# Fitting a minibinder to the sheet of S-adenosylmethionine decarboxylase

The site on S-adenosylmethionine decarboxylase proenzyme is a stretch of β-sheet where aliphatic and aromatic side chains lie among histidines and charged groups. A helical binder has to cover the greasy parts without stripping water from polar groups that it cannot pair.

Target sequence: MIVGRHIIAELYGVKEELIAKEEVVRSIVEEVVDKAELTKVGSVYKQFNPHGVTGIVLIAESHVSIHTWPEYGLVNLDIFTCGDTSKVEKAFKLFLEKFKPESYRHYVLDRG

Starting minibinder, 93 residues: GPTPAEVARKRREMREFIAEREKEYNGASEEEQLRLLDENEREADRLEDRLGASVLNKGELSDVEWVVFFETMYWNRFLADSRSELEEVLRRQ

Predicted complex (target, then binder):
């Protein structure tokens, strides 16, 4: 099995306007993926009513997923790659810059 | 597409599947917990791979597949928390 890196994160205190609507969340996620030089293969997003957005971006042998809860200012991120692990770290840093959470916690997991 | 009843049934099935594995994990020895984490992480990966295939092939997920995605994301949080806690326990030994 190729060694991979998996960041699972929870961002707190994110402004509702950044995470309430699919259009905004999709724009942020797609920009981060592009700037982190992750090669997108496909993506799907779903607007949940009344709350939040869920999305998954398929990257060659990898993924990025997101769930948002605007009512709590909360974002869950899952960033995984079987390749260049520095791209996962870059993507996470970019997500922090775009969402500007007041705080966060995360787990960095190496996968076999 | 799937009916609301089919969606509800899938959600219940996923939650029961995950709950049984969480109970098995919580009742296991530390050595067995390592094995269970590895096995469960692979299963979550397999579920996510099937969802990725749907994204690639269809450009969308069905309502049932969204349920699988949502429940698997919560399960991954349990697995990550559990691995972090277990690794800390083992480090102190």
């Amino acid at each position: 099995m190729i060694v991979g890196r998996h960041i699972i994160a929870e961002l707190y205190g994110v402004k509702e306007e950044l995470i309430a609507k699919e259009e905004v969340v999709r724009s942020i996620v797609e920009e981060v993926v592009d700037k982190a030089e992750l090669t997108k293969v496909g993506s799907v997003y779903k607007q949940f009513n009344p709350h939040g957005v869920t999305g998954i971006v398929l990257i060659a042998e990898s993924h990025v997923s997101i769930h948002t809860w605007p009512e709590y200012g909360l974002v869950n991120l899952d960033i995984f790659t079987c390749g260049d692990t520095s791209k996962v770290e870059k993507a996470f840093k970019l997500f922090l810059e775009k969402f500007k959470p007041e705080s966060y916690r995360h787990y960095v997991l190496d996968r076999g | 597409g799937p009916t609301p009843a089919e969606v509800a049934r899938k959600r219940r099935e996923m939650r029961e599947f995950i709950a049984e594995r969480e109970k098995e994990y919580n009742g296991a020895s530390e050595e067995e917990q390592l094995r269970l984490l590895d096995e469960n992480e692979r299963e979550a990966d397999r579920l996510e791979d099937r969802l990725g295939a749907s994204v690639l092939n269809k450009g969308e997920l069905s309502d049932v597949e969204w349920v699988v995605f949502f429940e698997t994301m919560y399960w991954n949080r349990f697995l990550a928390d559990s691995r972090s806690e277990l690794e800390e326990v083992l480090r102190r030994q």

The structures and binding effects described here all come from computation, and none has been measured.

## E48D

Glu48, on the binder's second helix, sits near the like charge of target Asp78. Shortening it to aspartate leaves predicted binding about the same. The new carboxylate is still close to Asp78, so any repulsion probably persists.

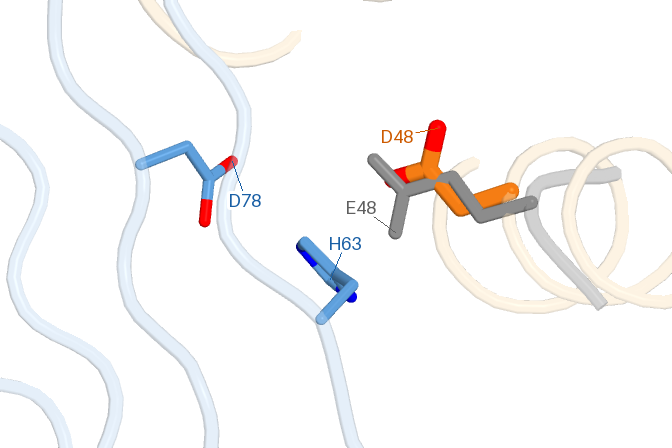
E48D, with the old side chain in gray, the new one in orange, and target His63 and Asp78 in blue. The close-ups each come from a single predicted structure, whose polar contacts are dashed; the description keeps to bonds found in a majority of the models.

## V55L

Further along that helix, Val55 rests against target Gly42, Ser43 and Val44. With leucine, predicted binding is weaker. The variant cannot be placed reliably, but a longer side chain may not fit so close to the strand.

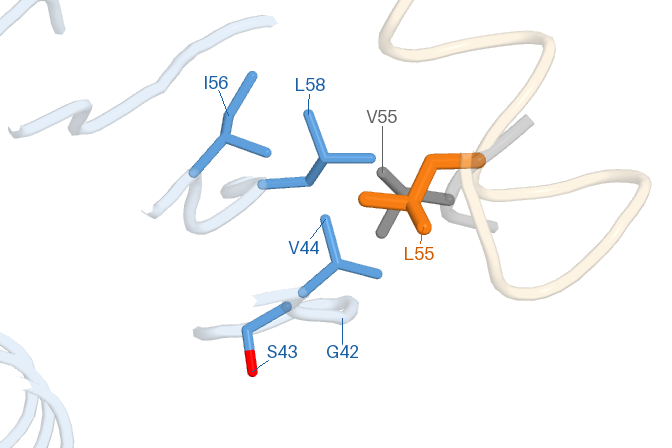
V55L beside target Gly42, Ser43, Val44, Ile56 and Leu58.

## D63Y

Asp63, on the binder's third helix, forms a salt bridge with target Lys46. Tyrosine makes predicted binding much weaker. No dependable arrangement emerges, though losing the charge pair is a plausible cause.

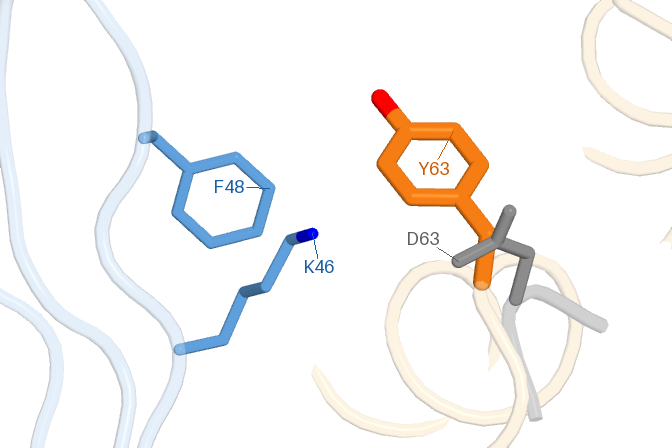
D63Y with target Lys46 and Phe48.

## N76M

The binder's Asn76, also on helix 3, only grazes target Ile8, Asp78 and Arg111. Predicted binding hardly moves with methionine. It brushes His6, Ile8 and Asp78 of the target, apparently too lightly for the added hydrophobicity to matter.

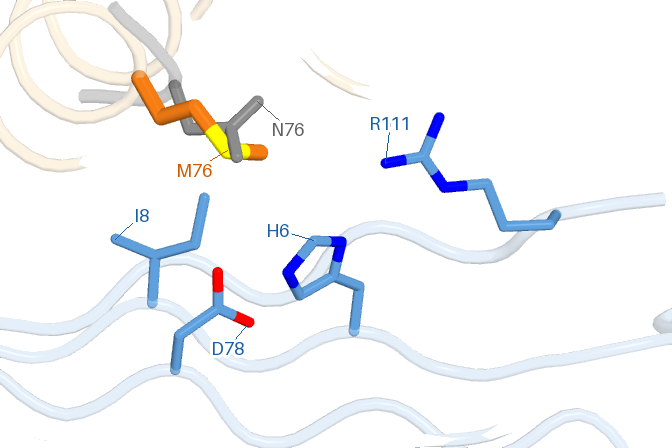
N76M near target His6, Ile8, Asp78 and Arg111.

## W66H

Trp66 of binder helix 3 lies across target Val44, Tyr45, Lys46 and Thr54. Replacing it with histidine weakens predicted binding. The modelled placement is uncertain, but a smaller, more polar ring would presumably cover this patch less well.

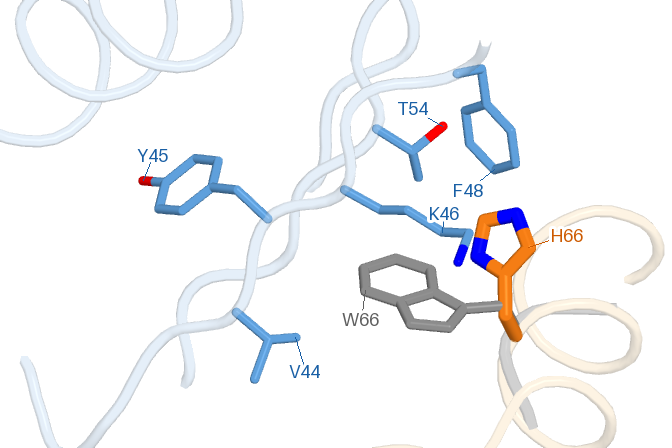
W66H, overlaid on the earlier design's pose, with target Val44, Tyr45, Lys46, Phe48 and Thr54.

## W66Q

This variant puts glutamine in place of the same tryptophan, over target Val44 to Lys46 and Thr54. Predicted binding is weaker than for the starting design. Again there is no trustworthy geometry, and the two mutations together suggest a need for a broad nonpolar face.

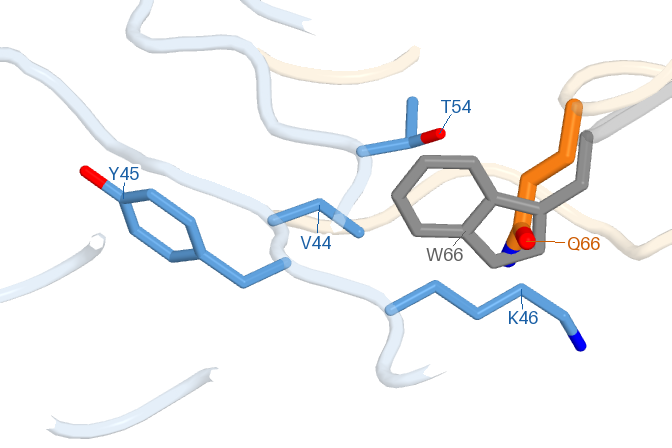
W66Q with target Val44, Tyr45, Lys46 and Thr54.

## R77Q

Arg77 on binder helix 3 lies against target Glu10 and forms a salt bridge with it, but also approaches the positive charge of target Arg105. Glutamine brings no appreciable change in predicted binding. It still touches Glu10, and binder Ala80 now meets target Ile8. Losing an attraction and a repulsion together may roughly balance out.

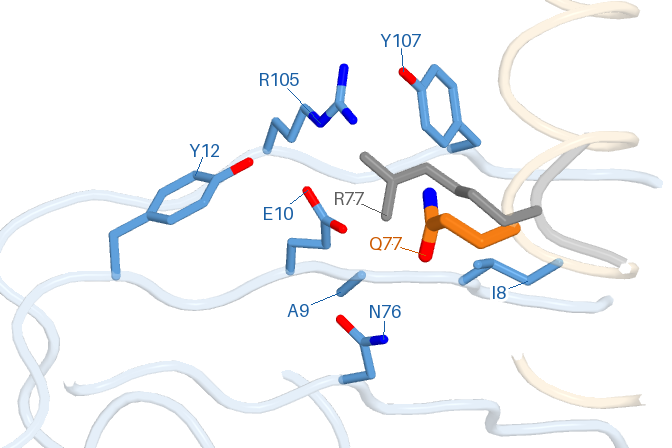
R77Q among target Ile8, Glu10, Arg105 and Tyr107.

## R77Y

Tyrosine next replaces that arginine, the partner of target Glu10. Predicted binding stays level. The tyrosine contacts Glu10 and hydrogen bonds to it, so a neutral partner seems as acceptable here as a charged one. The starting sequence remains the best design so far.

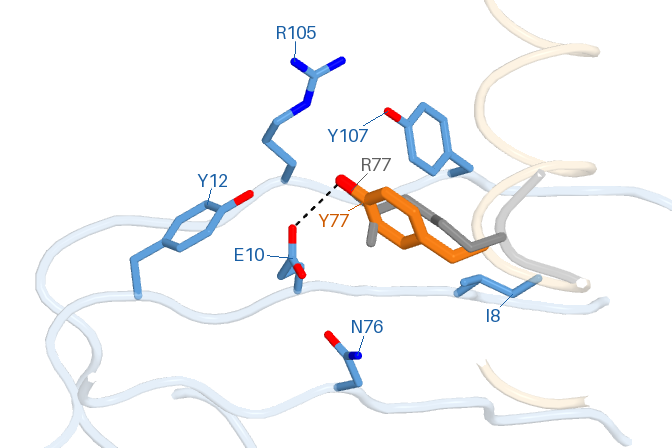
R77Y among target Ile8, Glu10, Arg105 and Tyr107.

## D81K

One turn further along the binder, Asp81 leans on target Tyr107 and hydrogen bonds to it. Reversing the charge makes predicted binding much stronger, and D81K is carried forward.

Lysine keeps the contact with Tyr107 without the hydrogen bond. Elsewhere, binder Val55, Leu56 and Met73 gain contacts with target Leu58, Val41 and Ser65, respectively. The lysine's methylenes and positive charge may suit an aromatic neighbor better than a carboxylate does, and the distant gains suggest that the binder also settles a little differently.

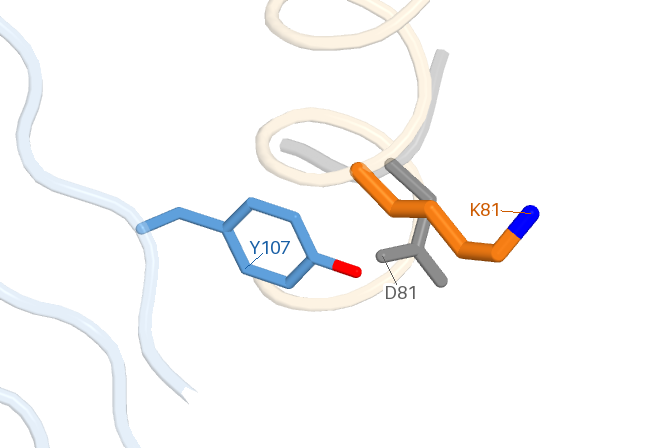
D81K beside target Tyr107.

## E48M

In the D81K design, binder Glu48 still lies near target Asp78. Substituting methionine leaves predicted binding essentially unchanged, and the mutation is not kept.

Met48 rests on target His63, and binder Asn76 gains a hydrogen bond to Asp78. However, binder Val55 and Leu56 lose their contacts with target Leu58 and Val41, which may offset the relief of charge repulsion.

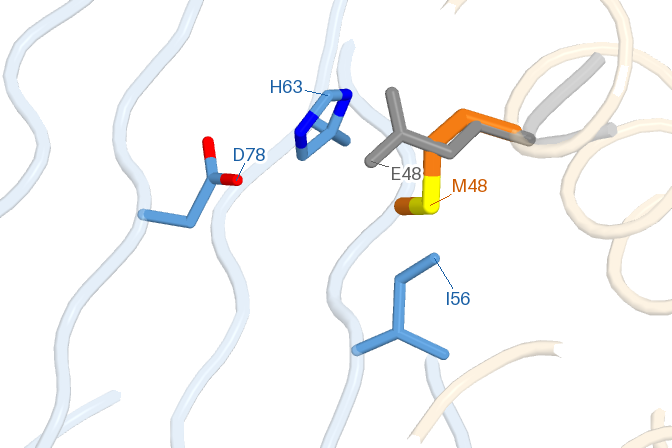
E48M with target Ile56, His63 and Asp78.

## E60P

Glu60, in the loop between binder helices 2 and 3, makes only glancing contact with target Val44. Predicted binding is far weaker with proline, and the complex has no well-defined arrangement. So slight a contact does not explain the loss. Proline may restrict the backbone of a loop that positions binder Leu61 and the following helix.

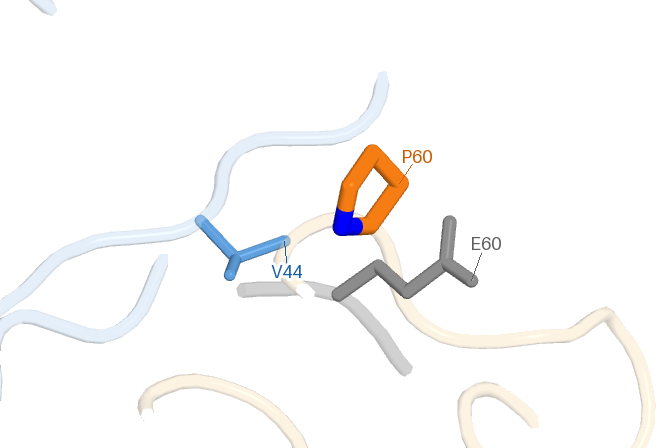
E60P near target Val44.

## F69L

Phe69, on binder helix 3, covers target Thr54, Gly55, Ile56 and Ser65. Leucine strengthens predicted binding, making D81K/F69L the best design so far.

Leu69 retains only Thr54 and Ile56, and the contacts of binder Val55 with target Leu58 and binder Leu56 with target Val41 disappear. The contacts alone therefore do not account for the gain. Perhaps the smaller side chain lets the helix sit more comfortably on the sheet.

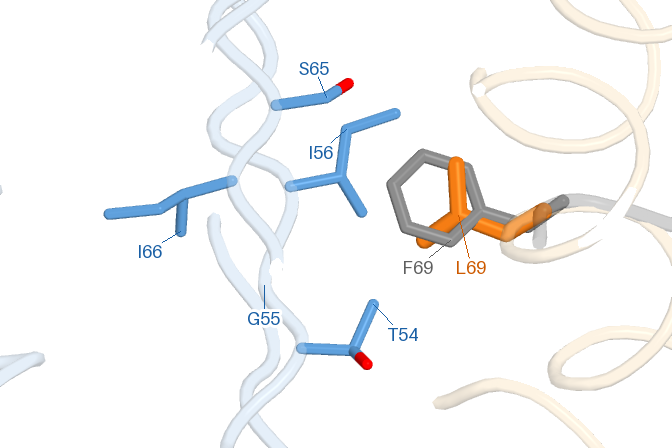
F69L over target Thr54, Gly55, Ile56, Ser65 and Ile66.

## E48M in the D81K/F69L design

Binder Glu48 now touches target His63 while remaining close to Asp78. In this setting, methionine gives stronger predicted binding and joins the retained mutations.

Met48 keeps the His63 contact and removes the opposition of like charges. The contacts with target Leu58 and Val41 that were lost in the earlier E48M variant are already absent, so the same relief may now come without that cost. A mutation's value can depend on the design that receives it.

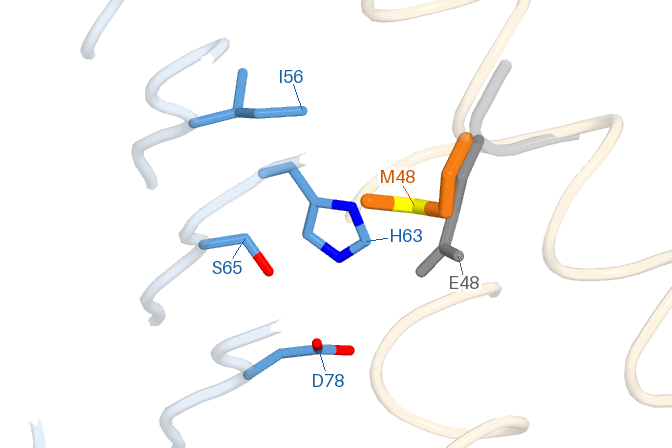
E48M with target Ile56, His63, Ser65 and Asp78.

## W66F

In D81K/F69L/E48M, binder Trp66 still spans target Val44, Tyr45, Lys46 and Thr54. Phenylalanine yields comparable predicted binding, so tryptophan stays. The phenyl ring reaches all the same residues. Although histidine and glutamine were tested in the starting design, the comparison suggests that a hydrophobic ring matters more than the indole itself.

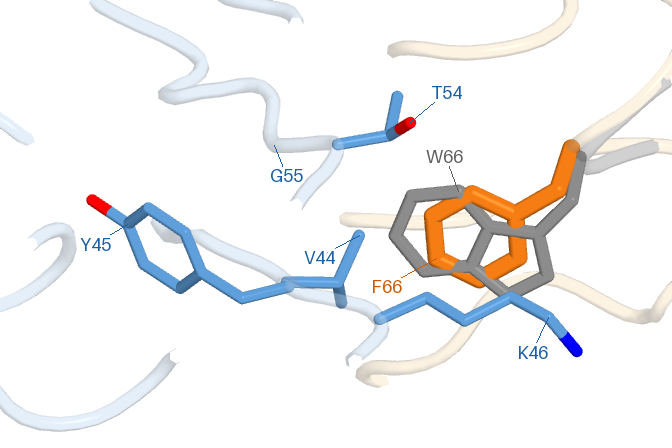
W66F against target Val44, Tyr45, Lys46, Thr54 and Gly55.

## M73Q

Met73 extends from binder helix 3 onto Ser65, Ile66, His67 and Asn76 of the target. When it becomes glutamine, predicted binding weakens.

Gln73 hydrogen bonds to Ser65, and the binder's own Asn76 gains a hydrogen bond to target Asp78, but the methionine's packing is gone. The new bonds probably cannot repay that loss and the cost of desolvating an amide.

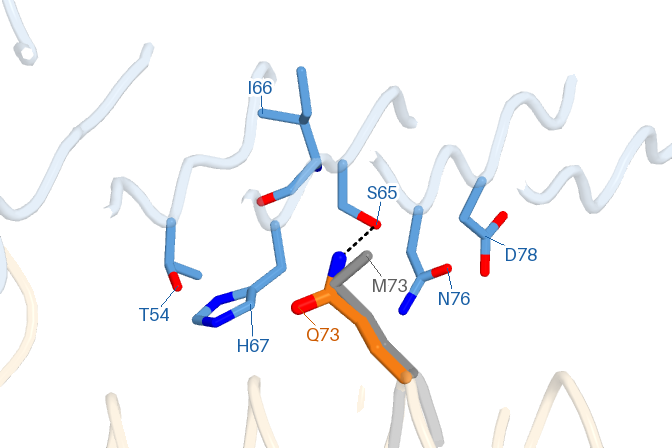
M73Q among target Ser65, Ile66, His67, Asn76 and Asp78.

## E60K

Back in the binder loop, lysine replaces Glu60, which skims target Val44. The charge reversal has no clear effect on predicted binding and is not retained. Lysine touches Val44 just as lightly, supporting the idea that proline's penalty arises from the backbone and not from the missing acid.

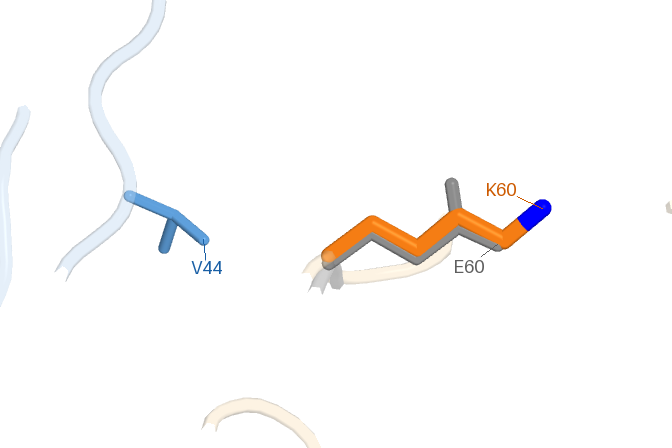
E60K near target Val44.

## D45G

Asp45 on binder helix 2 forms a salt bridge with target Arg111. With glycine, predicted binding holds steady, and the best design so far keeps its aspartate. Gly45 makes no consistent target contact, but binder Glu41 takes over the bridge, which likely compensates.

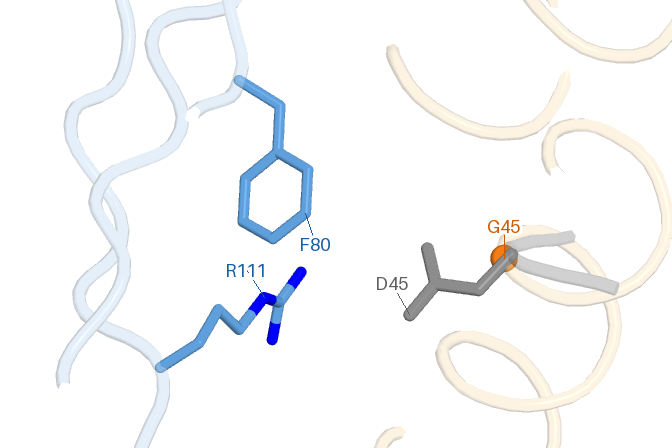
D45G with target Phe80 and Arg111.

## The resulting design: E48M/F69L/D81K

The best design overall carries E48M/F69L/D81K. Its predicted binding is much stronger than that of the start, and its interface is modelled with confidence.

Final sequence: GPTPAEVARKRREMREFIAEREKEYNGASEEEQLRLLDENEREADRLMDRLGASVLNKGELSDVEWVVLFETMYWNRFLAKSRSELEEVLRRQ

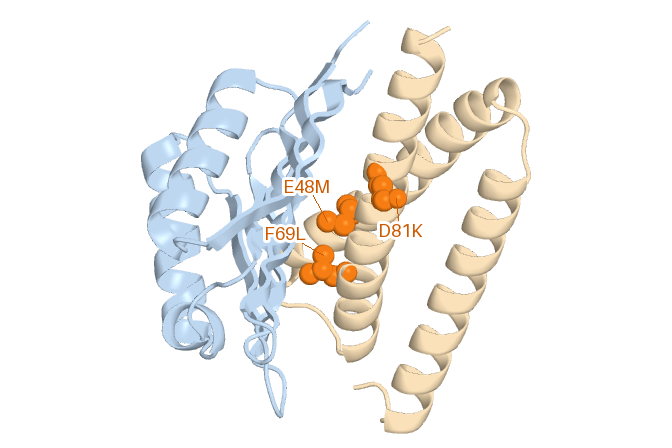
The whole final complex, with the target in pale blue, the binder in pale orange and the E48M/F69L/D81K side chains as orange spheres.

## What this target wants from a binder

The predictions favor a hydrophobic helix face laid along the sheet. On the binder, that means tryptophan or phenylalanine at 66, leucine over phenylalanine at 69, and methionine over glutamine at 73, with a compact valine at 55 on the neighboring helix. Binder Leu61 on target Val44 and binder Phe70 on target His67 and Trp69 extend this surface, though neither is varied here.

Around that core, the models prefer aspartate at binder position 63 for target Lys46, lysine over aspartate at 81 beside target Tyr107 and, once Leu69 is present, methionine at 48 against target His63. Binder positions 45, 76 and 77 tolerate the replacements tried, and 60 accepts either charge.

The predictions argue against smaller polar residues at binder position 66, trading packing for hydrogen bonds at 73, extra bulk at 55, tyrosine in place of the acid at 63, and proline at loop position 60.